A tryptophan sits in one strand of our target, the human CXXC motif containing zinc binding protein, with two aspartates, a threonine and a tyrosine close by. What should a small binder offer such a surface?

Here is the target: MGKIALQLKATLENITNLRPVGEDFRWYLKMKCGNCGEISDKWQYIRLMDSVALKGGRGSASMVQKCKLCARENSIEILSSTIKPYNAEDNENFKTIVEFECRGLEPVDFQPQAGFAAEGVESGTAFSDINLQEKDWTDYDEKAQESVGIYEVTHQFVKC

And here is our starting minibinder, 94 residues long: GLKVKEKEVDGVKFKVVPSREKKYVLAIVILKNGKPPERLSIVIKRENKGFTEEDAEEIKKKVEEILEENKDKFFSEEIKEKIAEVIEEIFARQ

Co-folded model of the target and the binder:
């Protein structure tokens, strides 16, 4: 049982406050079983809205899953209070954007997809439904009369 | 760097927005004023060479043609698919 932080790194062009939006935001992860080490070969997603109660009053989780190999019942929880934006001052540095409480399900890979929002750094122009699947995104800020972009998106996991 | 290109078709404006930082990325943004305003954005990434001024101008022409042929559908998944197909044809040329 332990916490794992997901850190994001990106190059920003005239963008700030890059963030996942909503309880239905899909965190696509590959998971490892903490008991036997089996890694799923398929992407799975977890969402805040899919919270389930754990047995014995031990709180909640975002996913409960029995390992196909060793049969251990594992869980992972999105810690909603740890969700933070990636801001302009974070540019080209890793920053924690979410932490997970891991009870046997450990994330080992992350695939950003749709559901991000951001704003123009000086203009405040809102951009919604940003899709980072290709690790790049660009758009036009009408208010500022300039392009905006998010580029070379990478991630890492850090035990915390 | 490459310039933003724009045109208006039947009250709908579109822009071809090359990324200033990454020559291999551009956006196509389609806008219509209203309450609420309607907007569609398509991000295009070319994996093995950057966009040229000629590429951007050709993309502008093709997007204009698609919009002229598909009035009343400007903000649909169908328009996204049509634009993506045309972009792939442009990429296929040498």
């Amino acid at each position: 049982m332990g916490k794992i932080a997901l850190q994001l790194k990106a190059t920003l062009e005239n963008i700030t406050n890059l963030r996942p939006v909503g309880e239905d935001f899909r965190w696509y992860l590959k998971m490892k079983c903490g008991n036997c080490g089996e890694i799923s070969d398929k992407w799975q997603y977890i969402r805040l809205m899919d919270s389930v109660a754990l047995k014995g009053g031990r709180g909640s989780a975002s996913m409960v899953q029995k390992c196909k190999l060793c049969a251990r019942e594992n869980s992972i929880e999105i810690l909603s209070s740890t969700i933070k934006p990636y801001n302009a001052e974070d540019n080209e540095n890793f920053k924690t954007i979410v932490e997970f409480e891991c009870r046997g399900l450990e994330p080992v890979d992350f695939q950003p997809q749709a559901g991000f929002a951001a704003e123009g750094v000086e203009s405040g122009t809102a951009f919604s439904d940003i899709n980072l699947q290709e690790k790049d995104w660009t758009d036009y800020d009408e208010k500022a009369q300039e392009s905006v972009g998010i580029y070379e998106v990478t991630h890492q996991f850090v035990k915390c | 760097g490459l310039k933003v290109k724009e045109k208006e078709v039947d009250g709908v404006k579109f822009k071809v927005v090359p990324s200033r930082e990454k020559k291999y990325v551009l956006a196509i943004v389609i806008l219509k004023n209203g309450k609420p305003p309607e907007r569609l954005s398509i991000v295009i990434k070319r994996e093995n060479k950057g966009f040229t001024e000629e590429d951007a101008e050709e993309i502008k022409k093709k997007v204009e043609e698609i919009l002229e042929e598909n009035k009343d559908k400007f903000f649909s998944e169908e328009i996204k698919e049509k634009i993506a197909e045309v972009i792939e044809e442009i990429f296929a040329r040498q």

None of these binders has been made or tested, so every structure and outcome is computed rather than measured. Each variant builds on the best design so far, the incumbent, and residues are the binder's unless I assign them to the target.

We begin with K22H, in a loop. The starting design has no reliable placement on the target, so Lys22 has no contacts to describe. The swap probably weakens predicted binding. The placement stays uncertain, leaving no structural explanation.

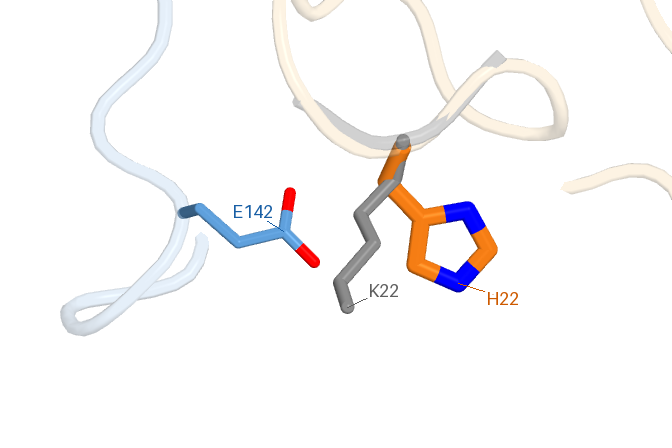
K22H near the target's Glu142, with the old side chain gray, the new one orange and the target blue. Here and below, any dashes link polar atoms that lie close in one sampled model; a bond that most other predictions lack is treated as absent in the text.

P18M replaces a second-strand proline, also without known partners. Predicted binding is probably weaker here too, and methionine brings no defined interface.

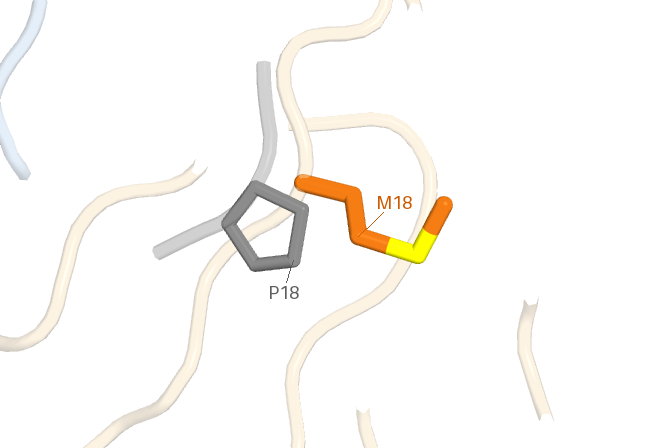
The binder's P18M swap.

Now take S19G+E21F+S41G, covering two loop positions and one in the fourth strand, none with assignable contacts. Predicted binding stays about the same. The binder remains unsettled, and we keep the starting design.

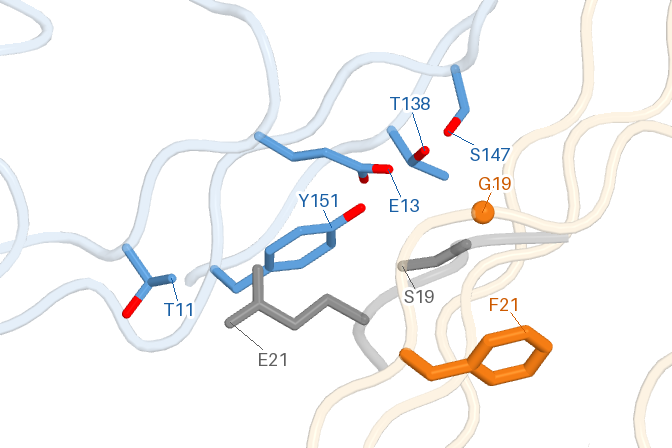
S19G and E21F, with the target's Glu13, Thr138, Ser147 and Tyr151.

S19G+L31I+V43Q combines that loop glycine with swaps in the third and fourth strands, again with no prior contacts to go on. This variant is predicted to strengthen binding greatly, and it becomes the incumbent. Now we have an interface. Gln43 lies against the target's Trp137 and hydrogen-bonds to the backbone of its Thr138. Ile31 meets the target's Glu142, while Gly19 grazes its Thr138 and Tyr151. Glutamine's amide makes a bond that valine's side chain cannot, a plausible reason for the gain, but the three swaps share the credit.

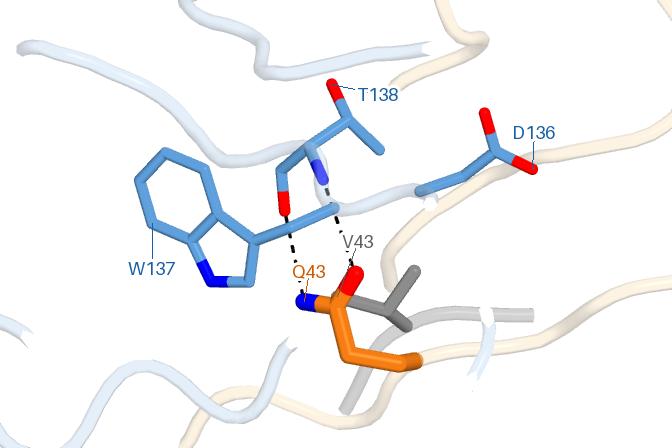
V43Q beside the target's Asp136, Trp137 and Thr138.

A84I enlarges an alanine in the second helix that has no lasting contact with the target. Binding is predicted to weaken sharply. The binder loses its defined placement, which direct contacts don't explain.

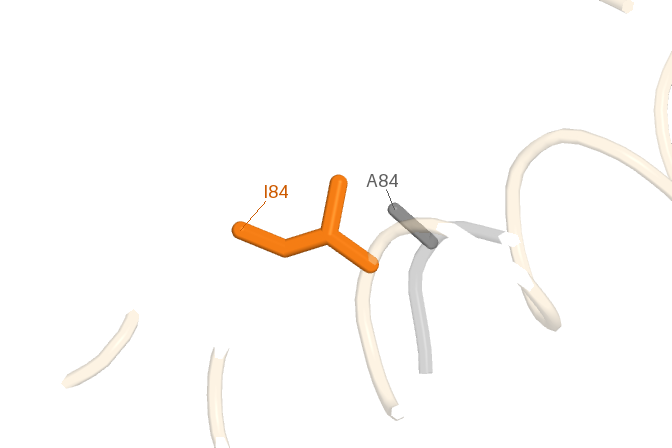
The binder's A84I swap.

Consider K15H+K22M+V25K. Lys15, in the second strand, touches the target's Tyr140 and forms a salt bridge with its Glu142. Lys22 lies against the target's Tyr151 and pairs with its Glu152, and Val25, in the third strand, rests on its Asp136 and Thr138. Together the swaps are predicted to weaken binding severely. No dependable complex remains, perhaps because two salt bridges go while a compact valine gives way to a long, charged chain.

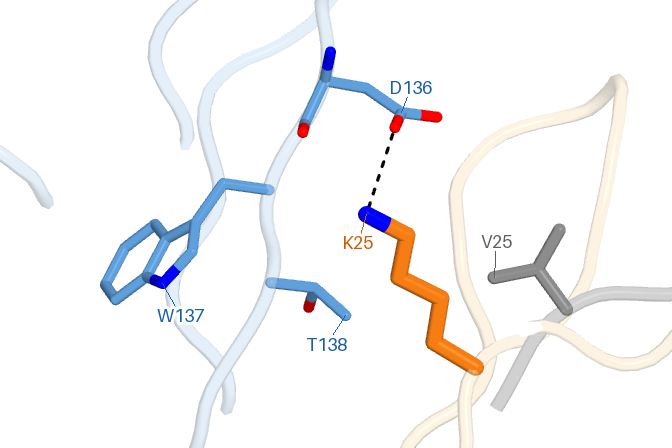
V25K with the target's Asp136, Trp137 and Thr138.

V4I adds one carbon to a loop valine that rests on the target's Tyr140. The prediction is much weaker binding, with no settled arrangement. Perhaps this incumbent has little room beside that ring.

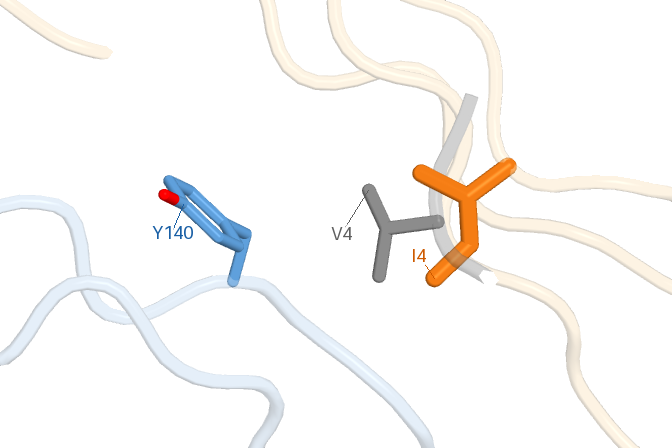
V4I beside the target's Tyr140.

Y24P replaces a loop tyrosine that only brushes the target's Asp136. It is predicted to weaken binding greatly, and the placement becomes uncertain. So faint a contact hardly explains that; proline's backbone constraint may not suit this particular incumbent.

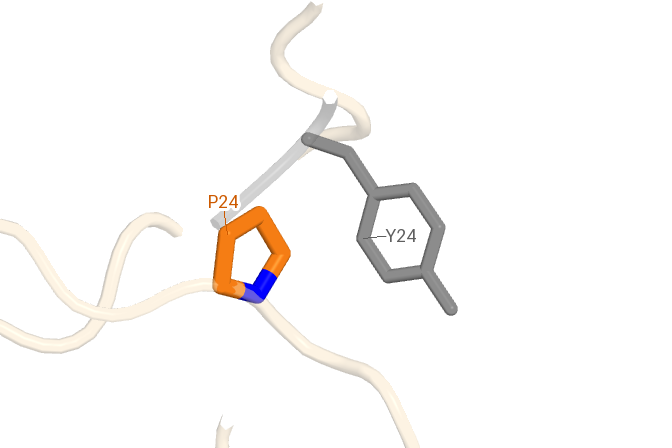
The binder's Y24P swap.

With K22F we return to the lysine that meets the target's Tyr151 and Glu152. Predicted binding weakens steeply, and the interface is no longer defined. Phenylalanine could lie against a tyrosine but cannot form a salt bridge. Histidine and methionine also lack lysine's dependable charge, so charge may be what matters here.

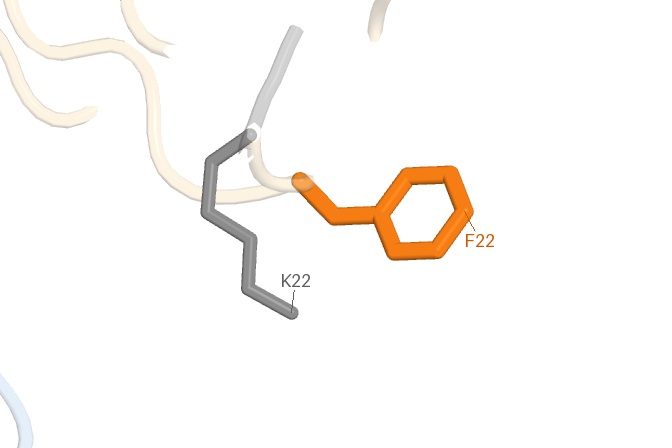
The binder's K22F swap.

K15Y+I79V changes the lysine facing the target's Tyr140 and Glu142, plus a second-helix isoleucine with no stable target contact. The pair is predicted to strengthen binding, and we carry both forward. Tyr15 lies against both target residues and hydrogen-bonds to the glutamate. Elsewhere, Val29 gains contact with the target's Tyr140, and Arg20 loses a salt bridge to its Glu13. Tyrosine plausibly suits this spot by offering a ring to the aromatic neighbor and a hydroxyl to the acidic one.

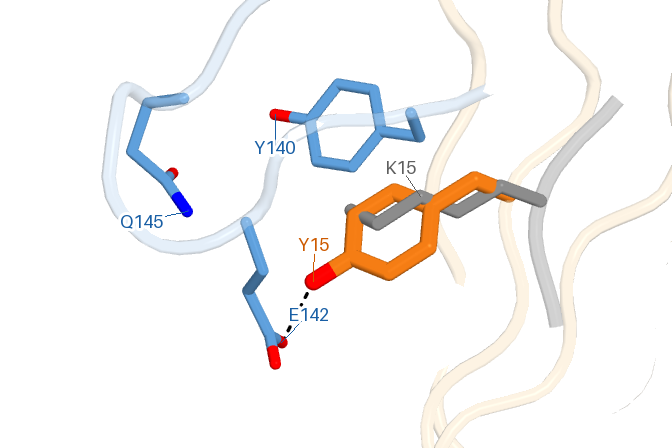
K15Y among the target's Tyr140, Glu142 and Gln145.

V29G removes a third-strand side chain that sits against the target's Asp139 and Tyr140. Binding is predicted to be far weaker. Gly29 holds no contact, Tyr15 lets go of the target's Glu142, and Val17 leaves its Ser147. New contacts from Lys23 and Arg39 apparently cannot compensate. Valine likely supplies packing and steadies the strand, while glycine is poor at both.

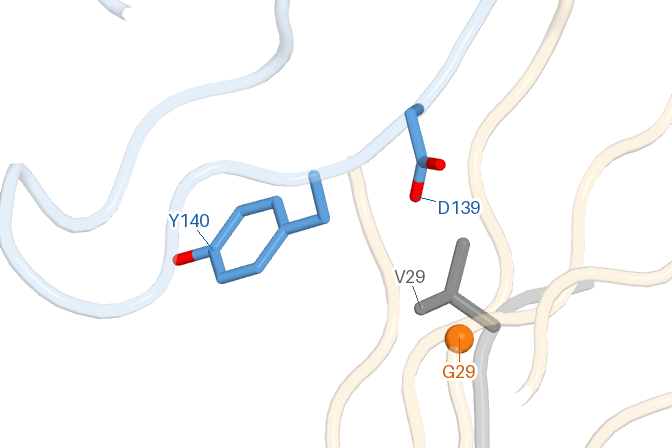
V29G opposite the target's Asp139 and Tyr140.

Y24P now comes up on an incumbent where Tyr24 has no persistent target contact. This time it is predicted to strengthen binding, and the proline stays. Pro24 just skims the target's Asp136, but Val17 gains its Asp139, and Lys23 reaches its Tyr151 and Glu152. A stiffer loop may position those neighbors better. Notice that one swap can have opposite effects in slightly different sequences.

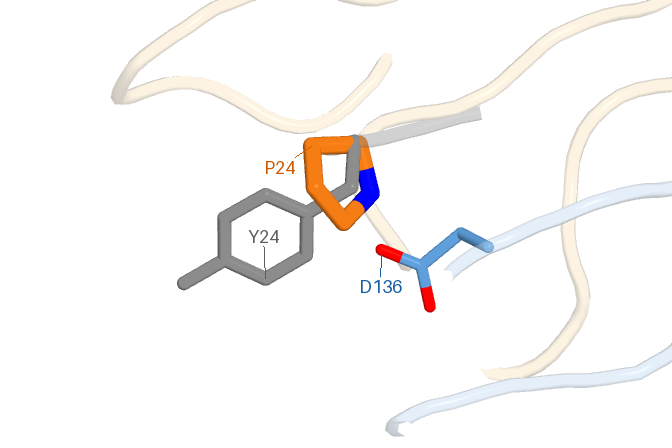
Y24P near the target's Asp136.

P18S+L26Y alters residues in the second and third strands, both lightly touching the target's Thr138. We get a large predicted weakening and no trustworthy placement. Those light contacts explain little, so the swaps may disturb the binder's own sheet.

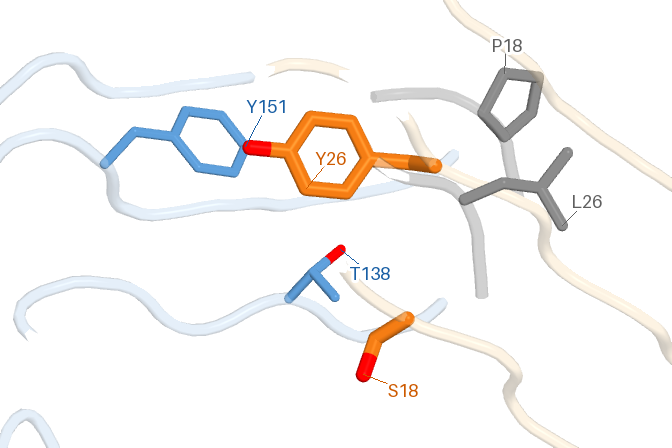
L26Y and P18S, with the target's Thr138 and Tyr151.

A84I returns, with Ala84 still making no lasting target contact. Predicted binding is essentially unchanged, so the incumbent stands. Ile84 finds no partner either, and its earlier penalty seems to depend on the surrounding sequence.

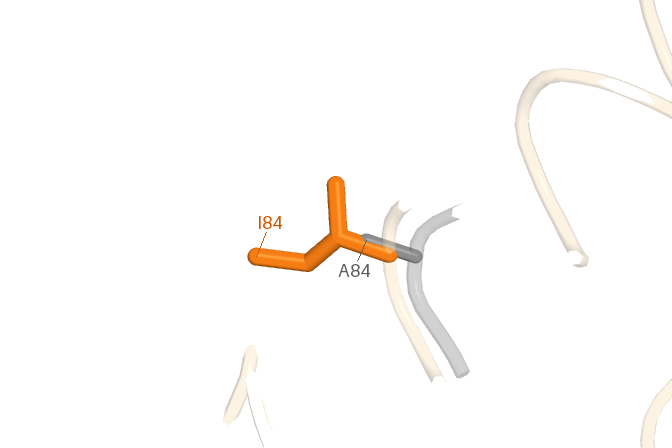
A84I in the binder.

F91L trims another second-helix residue that has no regular contact with the target. It is predicted to strengthen binding slightly, enough to give us a new incumbent. Leu91 also stays off the interface, so the contacts offer no reason.

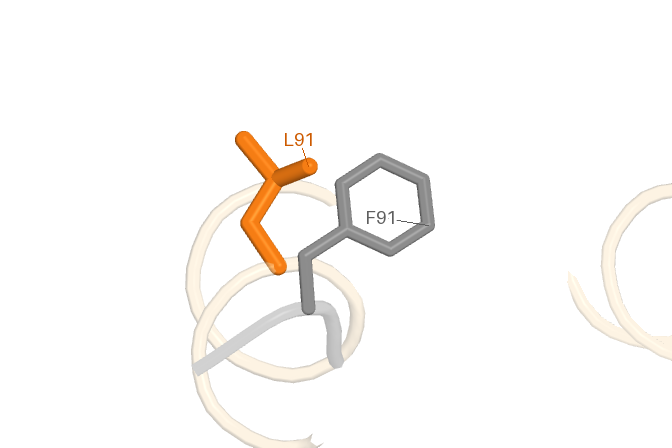
The binder's F91L swap.

Y15K restores lysine where tyrosine touches the target's Tyr140 and hydrogen-bonds to its Glu142. The reversal is predicted to weaken binding. Lys15 keeps the aromatic contact but does not engage the glutamate, and Val17 and Val29 both lose some packing. Because Val79 stays put, this isolates a benefit of Tyr15: its ring and hydroxyl seem more useful here than a positive charge.

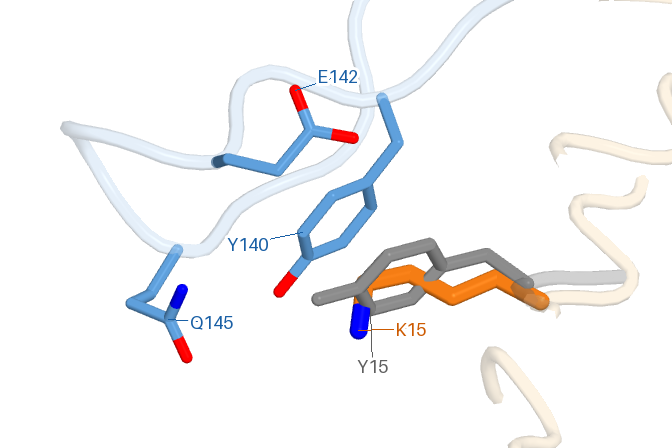
Y15K among the target's Tyr140, Glu142 and Gln145.

In V4I+Q43S, the outgoing valine touches the target's Tyr140, and the glutamine engages its Trp137 and the backbone of its Thr138. Predicted binding weakens. Ile4 keeps its contact and Ser43 keeps the hydrogen bond, but packing against the tryptophan disappears, and Glu47 comes near the target's like-charged Glu134. Serine may simply be too short, although V4I carried a penalty of its own earlier, so we cannot divide the blame.

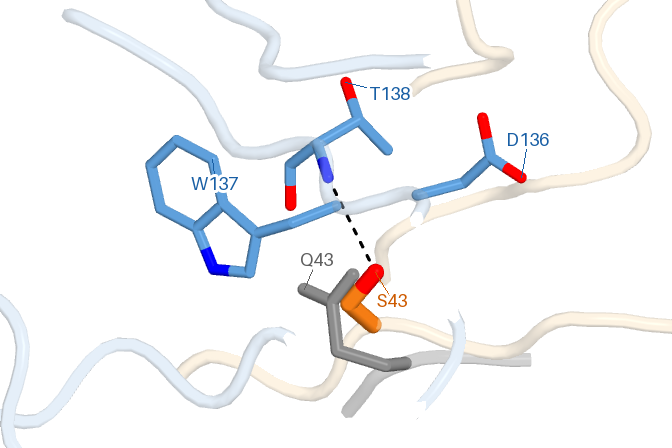
Q43S beside the target's Asp136, Trp137 and Thr138.

G19D+V29A changes the glycine grazing the target's Thr138 and Tyr151, and the valine against its Asp139. This is predicted to weaken binding drastically, leaving no reliable complex. Aspartate adds negative charge near an acidic surface, and alanine, like glycine before it, shrinks position 29. Either could be responsible.

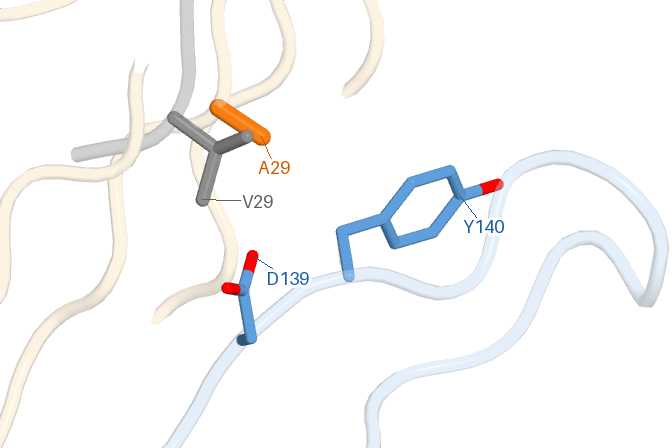
V29A with the target's Asp139 and Tyr140.

R39L replaces a fourth-strand arginine that forms a salt bridge with the target's Asp139 and hydrogen-bonds to the backbone of its Tyr140. Predicted binding becomes far weaker, and the binder has no clear position. Leucine's side chain can make neither interaction, which is the likely cause.

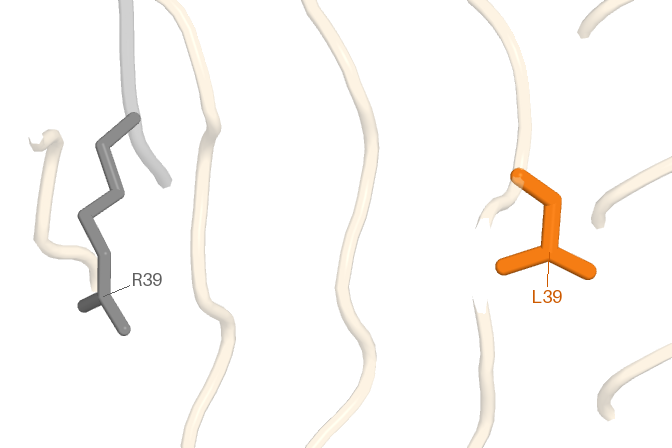
The binder's R39L swap.

The best design overall therefore carries K15Y+S19G+Y24P+L31I+V43Q+I79V+F91L. It has a confidently modelled interface and is predicted to bind far more strongly than the start.

Here is its sequence: GLKVKEKEVDGVKFYVVPGREKKPVLAIVIIKNGKPPERLSIQIKRENKGFTEEDAEEIKKKVEEILEENKDKFFSEEVKEKIAEVIEEILARQ

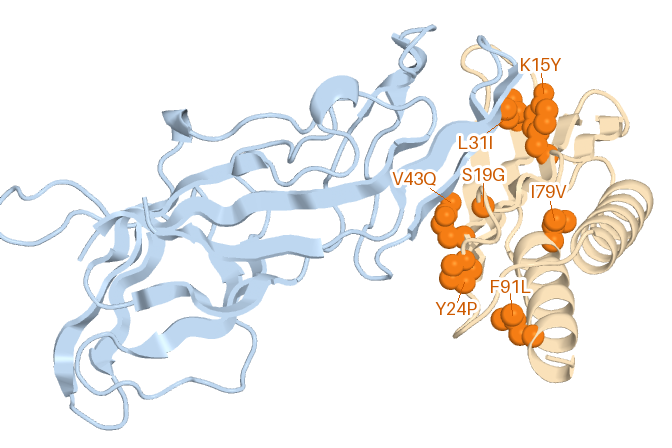
The whole final complex, with the target pale blue, the binder pale orange and the side chains that differ from the start as orange spheres.

So what does this target want? The predictions favor a binder sheet that covers the target's strand from Asp136 to Tyr140 with compact hydrophobic side chains: Val17, Val25, Ala27 and Val29, joined by Val4 from a loop, with Ile31 against the target's nearby Glu142. They also favor side chains that both pack and hydrogen-bond, namely Tyr15 at the target's Tyr140 and Glu142, and Gln43 at its Trp137 and Thr138.

Around that packing, they favor positive or polar partners for the acids. Arg39 and Ser41 meet the target's Asp139, Lys45 its Glu134 and Asp136, and a loop lysine, here Lys23, its Glu152, while Arg20 lies against its Glu13 and Tyr151.

The predictions argue against shrinking Val29, enlarging Val4, or trading a salt-bridging lysine or arginine for a hydrophobic residue. Less certainly, they disfavor a short side chain at position 43 or an acid at 19. And they favor Pro24 in only one of two settings, so judge a swap like that in the sequence that will carry it.